The target is the Wadjet protein JetD C-terminal domain-containing protein from Peptococcaceae.

Target sequence: MGRGKAAGQPFCLVREVLRYNGLGEEFLNYYDTPEPFFEYVHARPEQMTVLILENKDTWFTFRKLMQDTGKNIVAGTPVDVLLYGEGNKISKCGALEEYNAVMLGGKRGQAGRFLYFGDLDREGIRLFFRARGANPNLDIKPFSALYQLMLKLAEGMELPESPDERGVEAPLSDFTSMLGFDRVDVLTVFWKRAGIYHKR

Starting binder sequence: MLEEIVDRLVEKLKKAKNEGDIREAVDEVIDEIEDEDDKEAIKKTFDDVIDRRNENSIVTIIVALLVMFVDDEEESS

The two are predicted to dock like this:
């Protein structure tokens, strides 16, 4: 029912009250939109592609480049929505499914294409699978081209220190399989250099 | 093309000893971009993010640069 206050039916008195309190049509639309996702919508084609970016800096960078250049092709894929994936939010039961239905106009089983790019550590991988499990009617896939490029660049760069991940379980081989990446040896070296590998 | 540029960039990054070396390597990739308006937008974004972000953001900026602006010719032409 949050849709019932669209700007289509303000009475003169209602408009005067909103204006007096410094509130306009944008205030009403804000209350109608689902919380909790920060989004940038670049285009609304019939079939939409959503890129979920776990890292705030990455989300900001892609948004700024898309806004400033008007380009939205990412690794050969048109990206229509950039979604800042806050870990706990995308893992809530049905949260992305409701976002898809309410904000993107998708139907169950005909959802937009959802691609995920996040930290390549045990917690990031666990979060990806939690998000998939929480939203079983969406086909959420890792954006393989971005992960593969990140691993290749990591060969040339000093890796950041990883958080202590002792006790964190993650289905590493399942994730590697989804990437289509045959270089498991490269991924293992990356994790050792980043301090991700630990004894159980 | 993308693979060649990435390979050159990786080799330069392996040899980099400071932030200036990293910046120079990235600038070489930016200079290969044909559209001058795109090139300017990328340079501005790179400067703004670096000034406001820690070093961990550099990798994500480089990824965005490569996947959005270093074209695979078949789909762009």
């Amino acid at each position: 029912m949050g849709r019932g206050k669209a700007a289509g039916q303000p009475f003169c008195l209602v408009r005067e009250v909103l204006r007096y309190n410094g509130l306009g049509e944008e205030f009403l639309n804000y209350y109608d939109t689902p919380e909790p996702f920060f989004e940038y919508v670049h285009a609304r084609p019939e079939q939409m592609t959503v890129l979920i970016l776990e890292n705030k800096d990455t989300w900001f960078t892609f948004r700024k480049l898309m806004q400033d250049t008007g380009k939205n092709i990412v690794a050969g894929t048109p990206v229509d929505v950039l979604l800042y994936g806050e870990g706990n939010k995308i893992s809530k039961c049905g949260a992305l499914e409701e976002y898809n239905a309410v904000m993107l106009g998708g139907k169950r089983g005909q959802a937009g294409r959802f691609l995920y790019f996040g930290d390549l550590d045990r917690e990031g991988i666990r979060l990806f699978f939690r998000a998939r499990g929480a939203n079983p009617n969406l086909d959420i896939k890792p954006f393989s081209a971005l992960y593969q490029l990140m691993l290749k660049l990591a060969e040339g760069m000093e890796l950041p220190e990883s958080p202590d991940e002792r006790g964190v379980e993650a289905p590493l081989s399942d994730f590697t399989s989804m990437l289509g990446f045959d270089r498991v040896d490269v991924l293992t070296v990356f994790w050792k250099r980043a301090g991700i590998y630990h004894k159980r | 093309m993308l693979e060649e540029i990435v390979d050159r960039l990786v080799e330069k990054l392996k040899k980099a000893k400071n932030e200036g070396d990293i910046r120079e390597a990235v600038d070489e990739v930016i200079d290969e971009i044909e559209d001058e308006d795109d090139k300017e937008a990328i340079k501005k974004t790179f400067d703004d993010v670096i000034d406001r972000r820690n070093e961990n953001s550099i990798v994500t900026i480089i990824v965005a640069l490569l996947v959005m602006f270093v074209d695979d010719e078949e789909e762009s032409s």

All structures and effects on binding described here are computed, not measured.

## Step 1: Asp7 and Phe69

The starting binder, our first baseline, receives two edits: Asp7 to Glu in helix 1 and Phe69 to Met in helix 4. Asp7 forms a salt bridge with target Lys152, while Phe69 rests against target Leu65, Thr69 and Lys71.

The result is a predicted loss, so the baseline stays. Glu7 only grazes target Lys152, and Met69 hardly reaches target Thr69. Losing either the bridge or the ring's broad surface could be responsible.

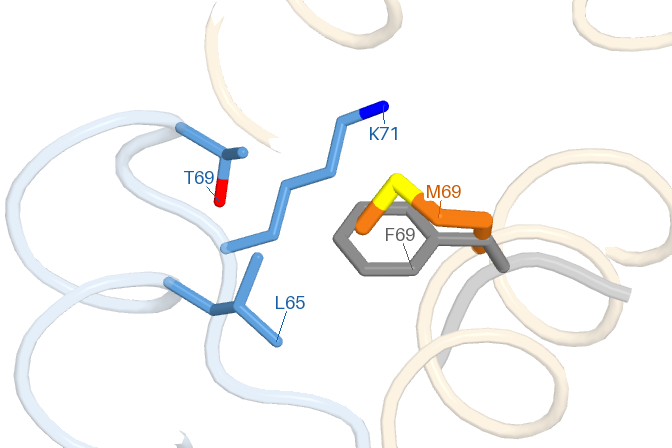
Phe69 to Met beside target Leu65, Thr69 and Lys71, with the old side chain gray, the new one orange and target residues blue. Only one of the repeated predictions is pictured each time, with dashes for its possible hydrogen bonds; the text goes by what most predictions agree on, which may be fewer bonds.

## Step 2: Leu9 and Leu13

Helix 1 takes Leu9 to Ile and Leu13 to Ser. Leu9 contacts target Leu153, and Leu13 covers target Gly156 and Met157.

A loss is predicted. Ile9 keeps its partner, but Ser13 reaches only target Gly156, suggesting that serine is too small and polar to cover the methionine.

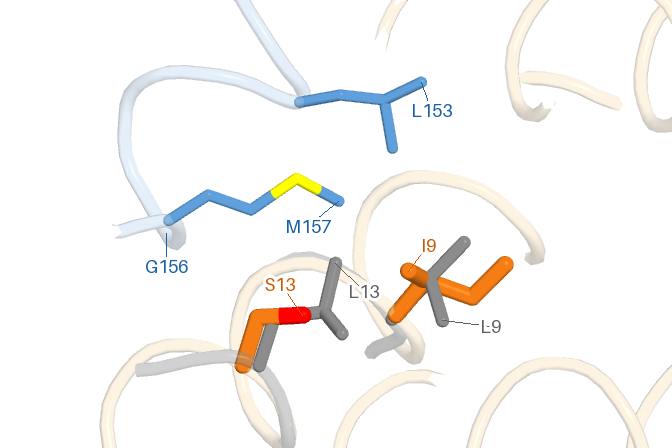
Leu9 to Ile and Leu13 to Ser, with target Leu153, Gly156 and Met157.

## Step 3: Ala41 and Ala64

The edits are Ala41 to Pro in helix 3 and Ala64 to Ser in helix 4. Ala41 brushes target Leu65, Asp68 and Thr69; Ala64 sits against target Phe62.

Together they give a predicted loss. The binder shifts, though Ser64 still meets target Phe62. Proline may distort its helix, or the hydroxyl may suit this nonpolar patch poorly.

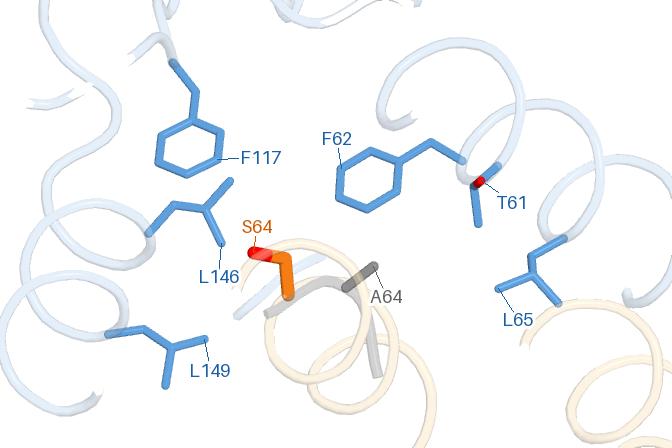
Ala64 to Ser among target residues including Phe62, Leu65 and Leu146.

## Step 4: Leu66 and Phe69

Leu66 to Arg and Phe69 to Pro both alter helix 4. Leu66 lies against target Leu149 and Leu153, and Phe69 against target Leu65, Thr69 and Lys71.

The predicted loss is large, and the binder cannot be placed reliably. A charge among leucines and a helix-breaking proline are both plausible causes.

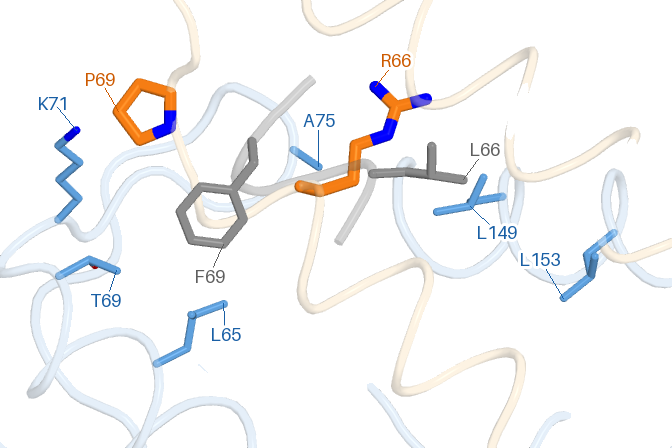
Leu66 to Arg and Phe69 to Pro, with target Leu65, Thr69, Leu149 and Leu153.

## Step 5: Arg53 and Ile62

Arg53 to Gln changes a loop residue with no stable target contact. Ile62 to Met changes a helix 4 residue touching target Leu153.

The prediction is essentially unchanged, and neither edit is kept. Gln53 reaches target Asp57, while Met62 nearly lets go of target Leu153. The effects may cancel, or both may be small.

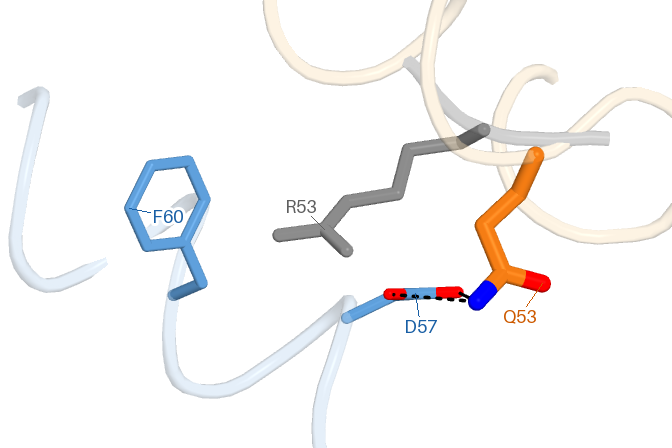
Arg53 to Gln near target Asp57 and Phe60.

## Step 6: Val63 and Leu66

Next come Val63 to Ala and Leu66 to Ile in helix 4. Both original residues touch target Leu149, and Leu66 also meets target Leu153.

This pair brings a predicted loss. Ile66 retains both partners, but Ala63 only skims them, so the smaller side chain may leave a gap.

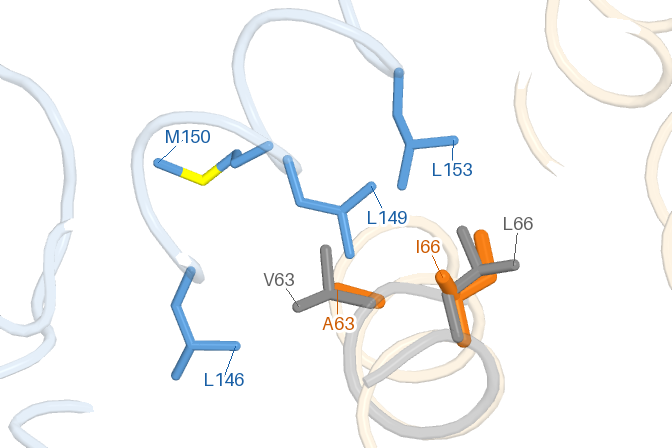
Val63 to Ala and Leu66 to Ile, with target Leu146, Leu149, Met150 and Leu153.

## Step 7: Asp48 and Arg53

Asp48 to Glu lengthens a helix 3 side chain that forms a salt bridge with target Lys64. Arg53 to Leu replaces the unengaged loop residue.

A predicted gain makes this the new baseline. Glu48 keeps the bridge, and Leu53 settles against target Asp57. Binder Lys44 no longer sits near the like-charged target Lys64, and other packing contacts come and go. Added loop contact and reduced repulsion may help, but neither edit is tested alone.

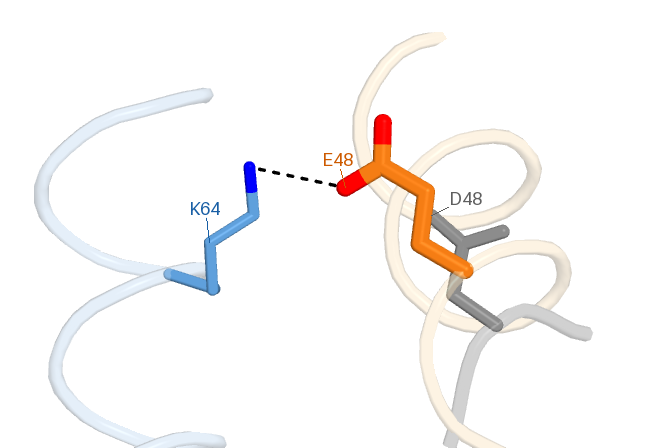
Asp48 to Glu beside target Lys64.

## Step 8: Leu53 and Glu55

Leu53 to Ile is paired with Glu55 to Asp in helix 4. Leu53 touches target Asp57; Glu55 has no consistent partner.

The outcome is a predicted loss. Asp55 finds target Pro160, but Ile53 loses its contact. Isoleucine branches closer to the backbone than leucine, which may limit its reach.

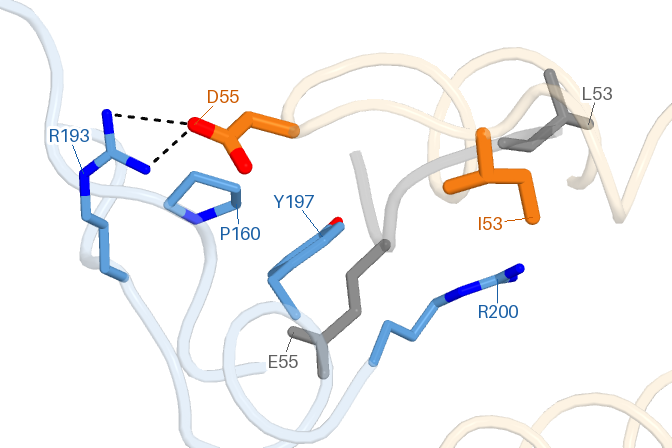
Leu53 to Ile and Glu55 to Asp near target Pro160, Arg193, Tyr197 and Arg200, with the old binder overlaid on the new pose.

## Step 9: Ala41 and Leu66

This step combines Ala41 to Gln with Leu66 to Glu. In the baseline, Ala41 contacts target Asp68 and Leu66 contacts target Leu149.

A large predicted loss follows, with no dependable binding arrangement. As in step 4, burying a charge at position 66 is a likely cost, although Gln41 may contribute.

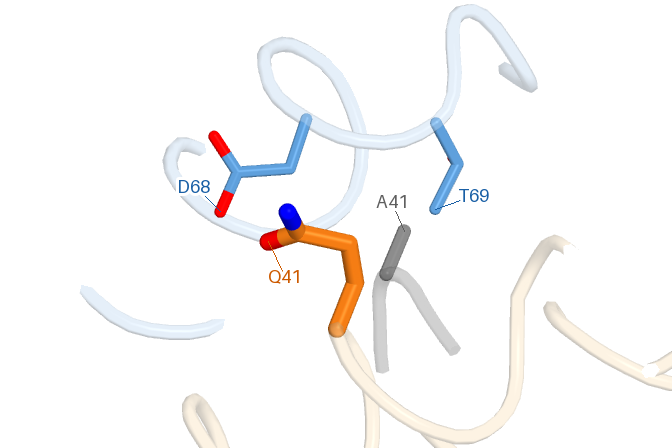
Ala41 to Gln beside target Asp68 and Thr69.

## Step 10: Ile62 and Leu65

Helix 4 receives Ile62 to Met and Leu65 to Arg. Ile62 now only brushes target Leu153, while binder Leu65 meets the target's own Leu65.

The pair produces a large predicted loss and leaves the binder's placement uncertain. Met62 was part of the neutral pair in step 5, so suspicion falls on arginine disrupting the contact between leucines.

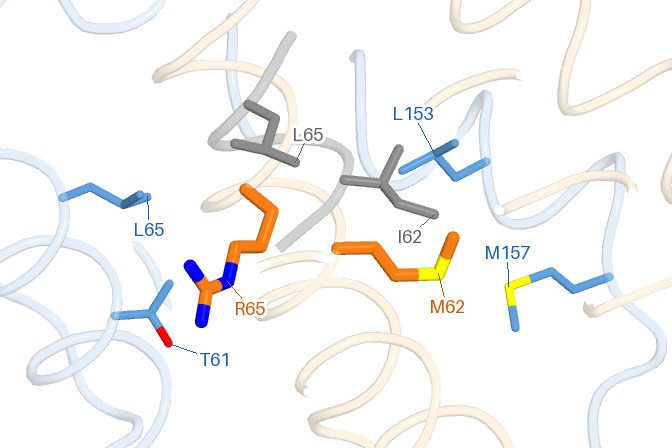
Leu65 to Arg and Ile62 to Met, with target Thr61, Leu65, Leu153 and Met157.

## Step 11: Leu13 and Leu53

The edits are Leu13 to Asn and Leu53 to Ile. Leu13 spans target Leu153, Gly156 and Met157, and Leu53 touches target Asp57.

The prediction is a loss. Asn13 hydrogen-bonds to the backbone of target Leu153, and Ile53 scarcely reaches target Asp57. One hydrogen bond probably cannot repay the packing given up at both sites.

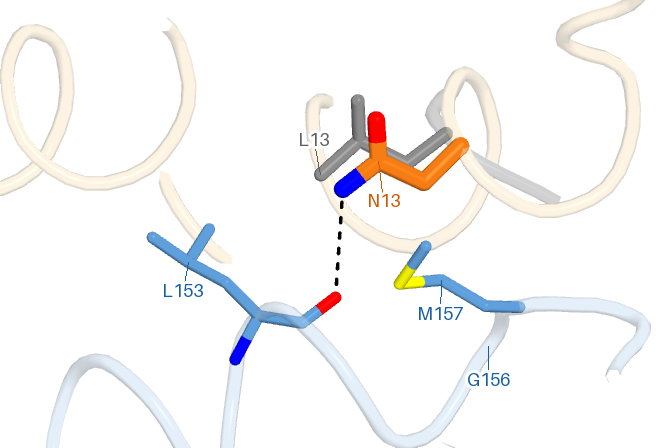
Leu13 to Asn beside target Leu153, Gly156 and Met157.

## Step 12: Asp38 and Thr60

Asp38 to Tyr in helix 3 accompanies Thr60 to Ile in helix 4. Asp38 touches target Thr69 and forms a salt bridge with target Lys71; Thr60 contacts target Thr58 and Phe117.

Here a loss is predicted. The binder shifts, Tyr38 keeps the packing without the bridge, and Ile60 moves to target Thr61. The missing charge or the extra bulk could explain it.

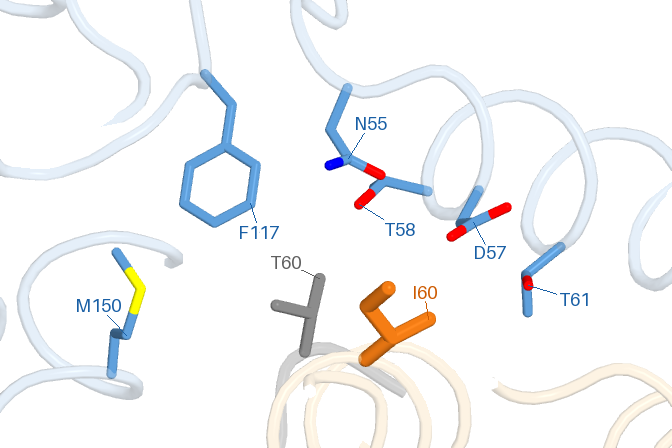
Thr60 to Ile among target residues including Thr58, Thr61 and Phe117.

## Step 13: Asp38 and Leu66

Asp38 to Glu extends the acid paired with target Lys71, and Leu66 to Asn replaces the side chain against target Leu149.

The result is a large predicted loss. Glu38 preserves the bridge, and Asn66 hydrogen-bonds to the backbone of target Ala75. However, the binder moves and its Val6 leaves target Leu149 and Lys152. Even an uncharged polar residue seems poorly suited to position 66.

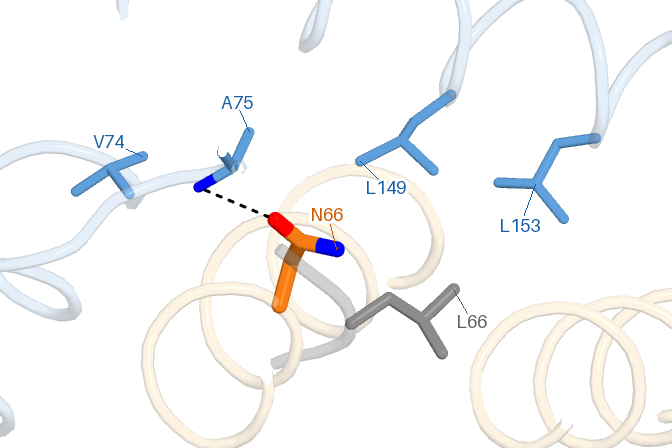
Leu66 to Asn with target Val74, Ala75, Leu149 and Leu153.

## Step 14: Val6 and Leu65

Val6 to Tyr in helix 1 comes with Leu65 to Lys. Val6 rests on target Leu149 and Lys152, and binder Leu65 on target Leu65.

A large loss is predicted, and no trustworthy pose emerges. The charge at position 65 echoes step 10, though tyrosine could also crowd the interface.

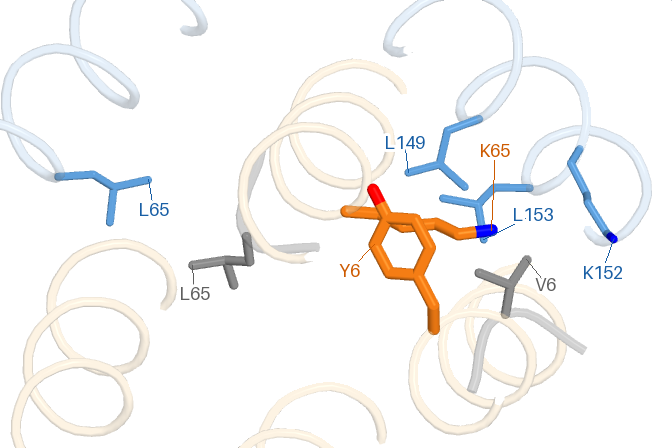
Val6 to Tyr and Leu65 to Lys near target Leu65, Leu149, Lys152 and Leu153, with the variant overlaid on the baseline pose.

## Step 15: Val10 and Phe69

Val10 to Ile in helix 1 joins Phe69 to His. Val10 contacts target Lys152, Leu153 and Glu155; Phe69 covers target Leu65, Thr69 and Lys71.

The edits yield a large predicted loss. Ile10 keeps two partners in a shifted pose, but His69 holds none and binder Leu13 loses its packing. As in step 1, phenylalanine's nonpolar ring may be hard to replace.

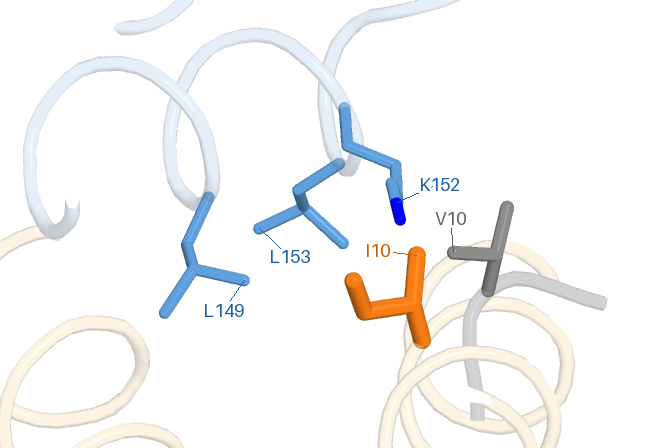
Val10 to Ile near target Leu149, Lys152 and Leu153, with the old binder overlaid on the new pose.

## Step 16: Ile58 and Glu73

The edits are Ile58 to Leu in helix 4 and Glu73 to Thr in helix 5. Neither original residue has a lasting target contact.

This is a predicted gain, and both edits enter the baseline. Neither new residue engages the target steadily. Elsewhere, binder Phe46 meets target Leu65 and binder Val67 regains target Phe62, while other contacts disappear. The contacts do not clearly explain the gain.

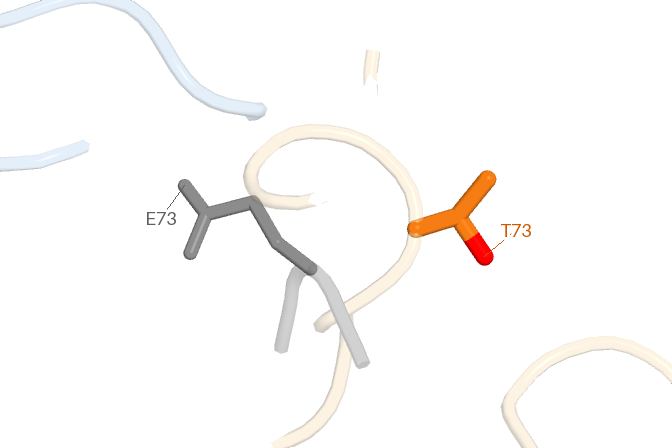
Glu73 to Thr, with no target residue close enough to draw.

## Step 17: Asn56 and Val67

Helix 4 takes Asn56 to Met and Val67 to Leu. Asn56 has no regular partner. Val67 nestles among target Phe62, Val74, Ala75 and Leu146, sharing a backbone hydrogen bond with that alanine.

The pair gives a predicted loss. Met56 reaches target Thr61 as the binder shifts, while Leu67 lies against target Leu65, Lys71, Ile73 and Val74 without the hydrogen bond. Leucine may be too long for valine's pocket.

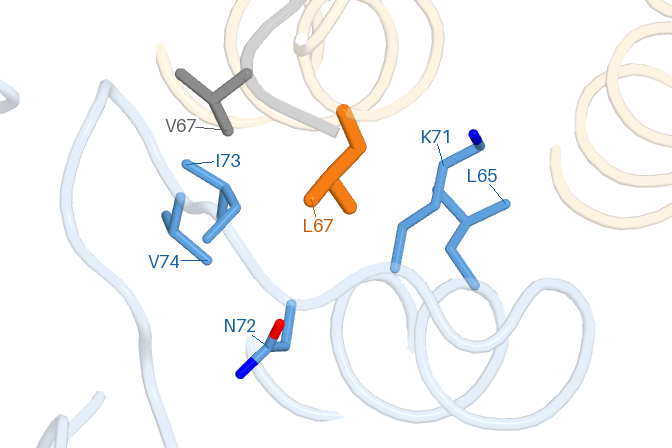
Val67 to Leu near target Leu65, Lys71, Ile73 and Val74, with the old binder overlaid on the new pose.

## The resulting design

The best design is the baseline from step 16, a large predicted gain over the start with a confidently modelled interface. It carries Asp48 to Glu, Arg53 to Leu, Ile58 to Leu and Glu73 to Thr.

Final sequence: MLEEIVDRLVEKLKKAKNEGDIREAVDEVIDEIEDEDDKEAIKKTFDEVIDRLNENSLVTIIVALLVMFVDDTEESS

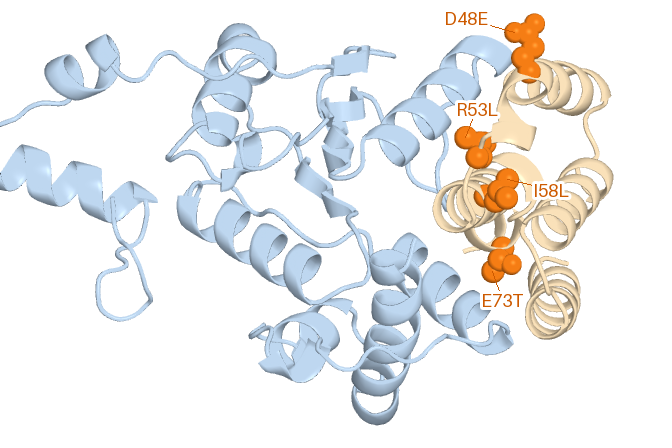
The final complex, with the target pale blue, the binder pale orange and side chains that differ from the start as orange spheres.

## What this target wants

Because every step pairs two edits, preferences at single positions are inferences. The predictions favor a nonpolar face on binder helix 4: small Ala64 against target Phe62, valines at 63 and 67, leucines at 65 and 66, and Phe69 against target Leu65, Thr69 and Lys71. Binder Val6, Val10 and Leu13 extend this surface along the target from Leu149 to Met157.

At the edge, they favor an acid at binder position 38 facing target Lys71. Binder Glu48 and Leu53 are favored together, although their step 7 contacts do not persist in the final model.

The predictions weigh against shrinking Leu13 or Val63, enlarging Thr60 or Val67, replacing Phe69, and putting proline in the interface helices. Above all, they favor keeping charge out of binder positions 65 and 66, and even neutral polar side chains out of 66.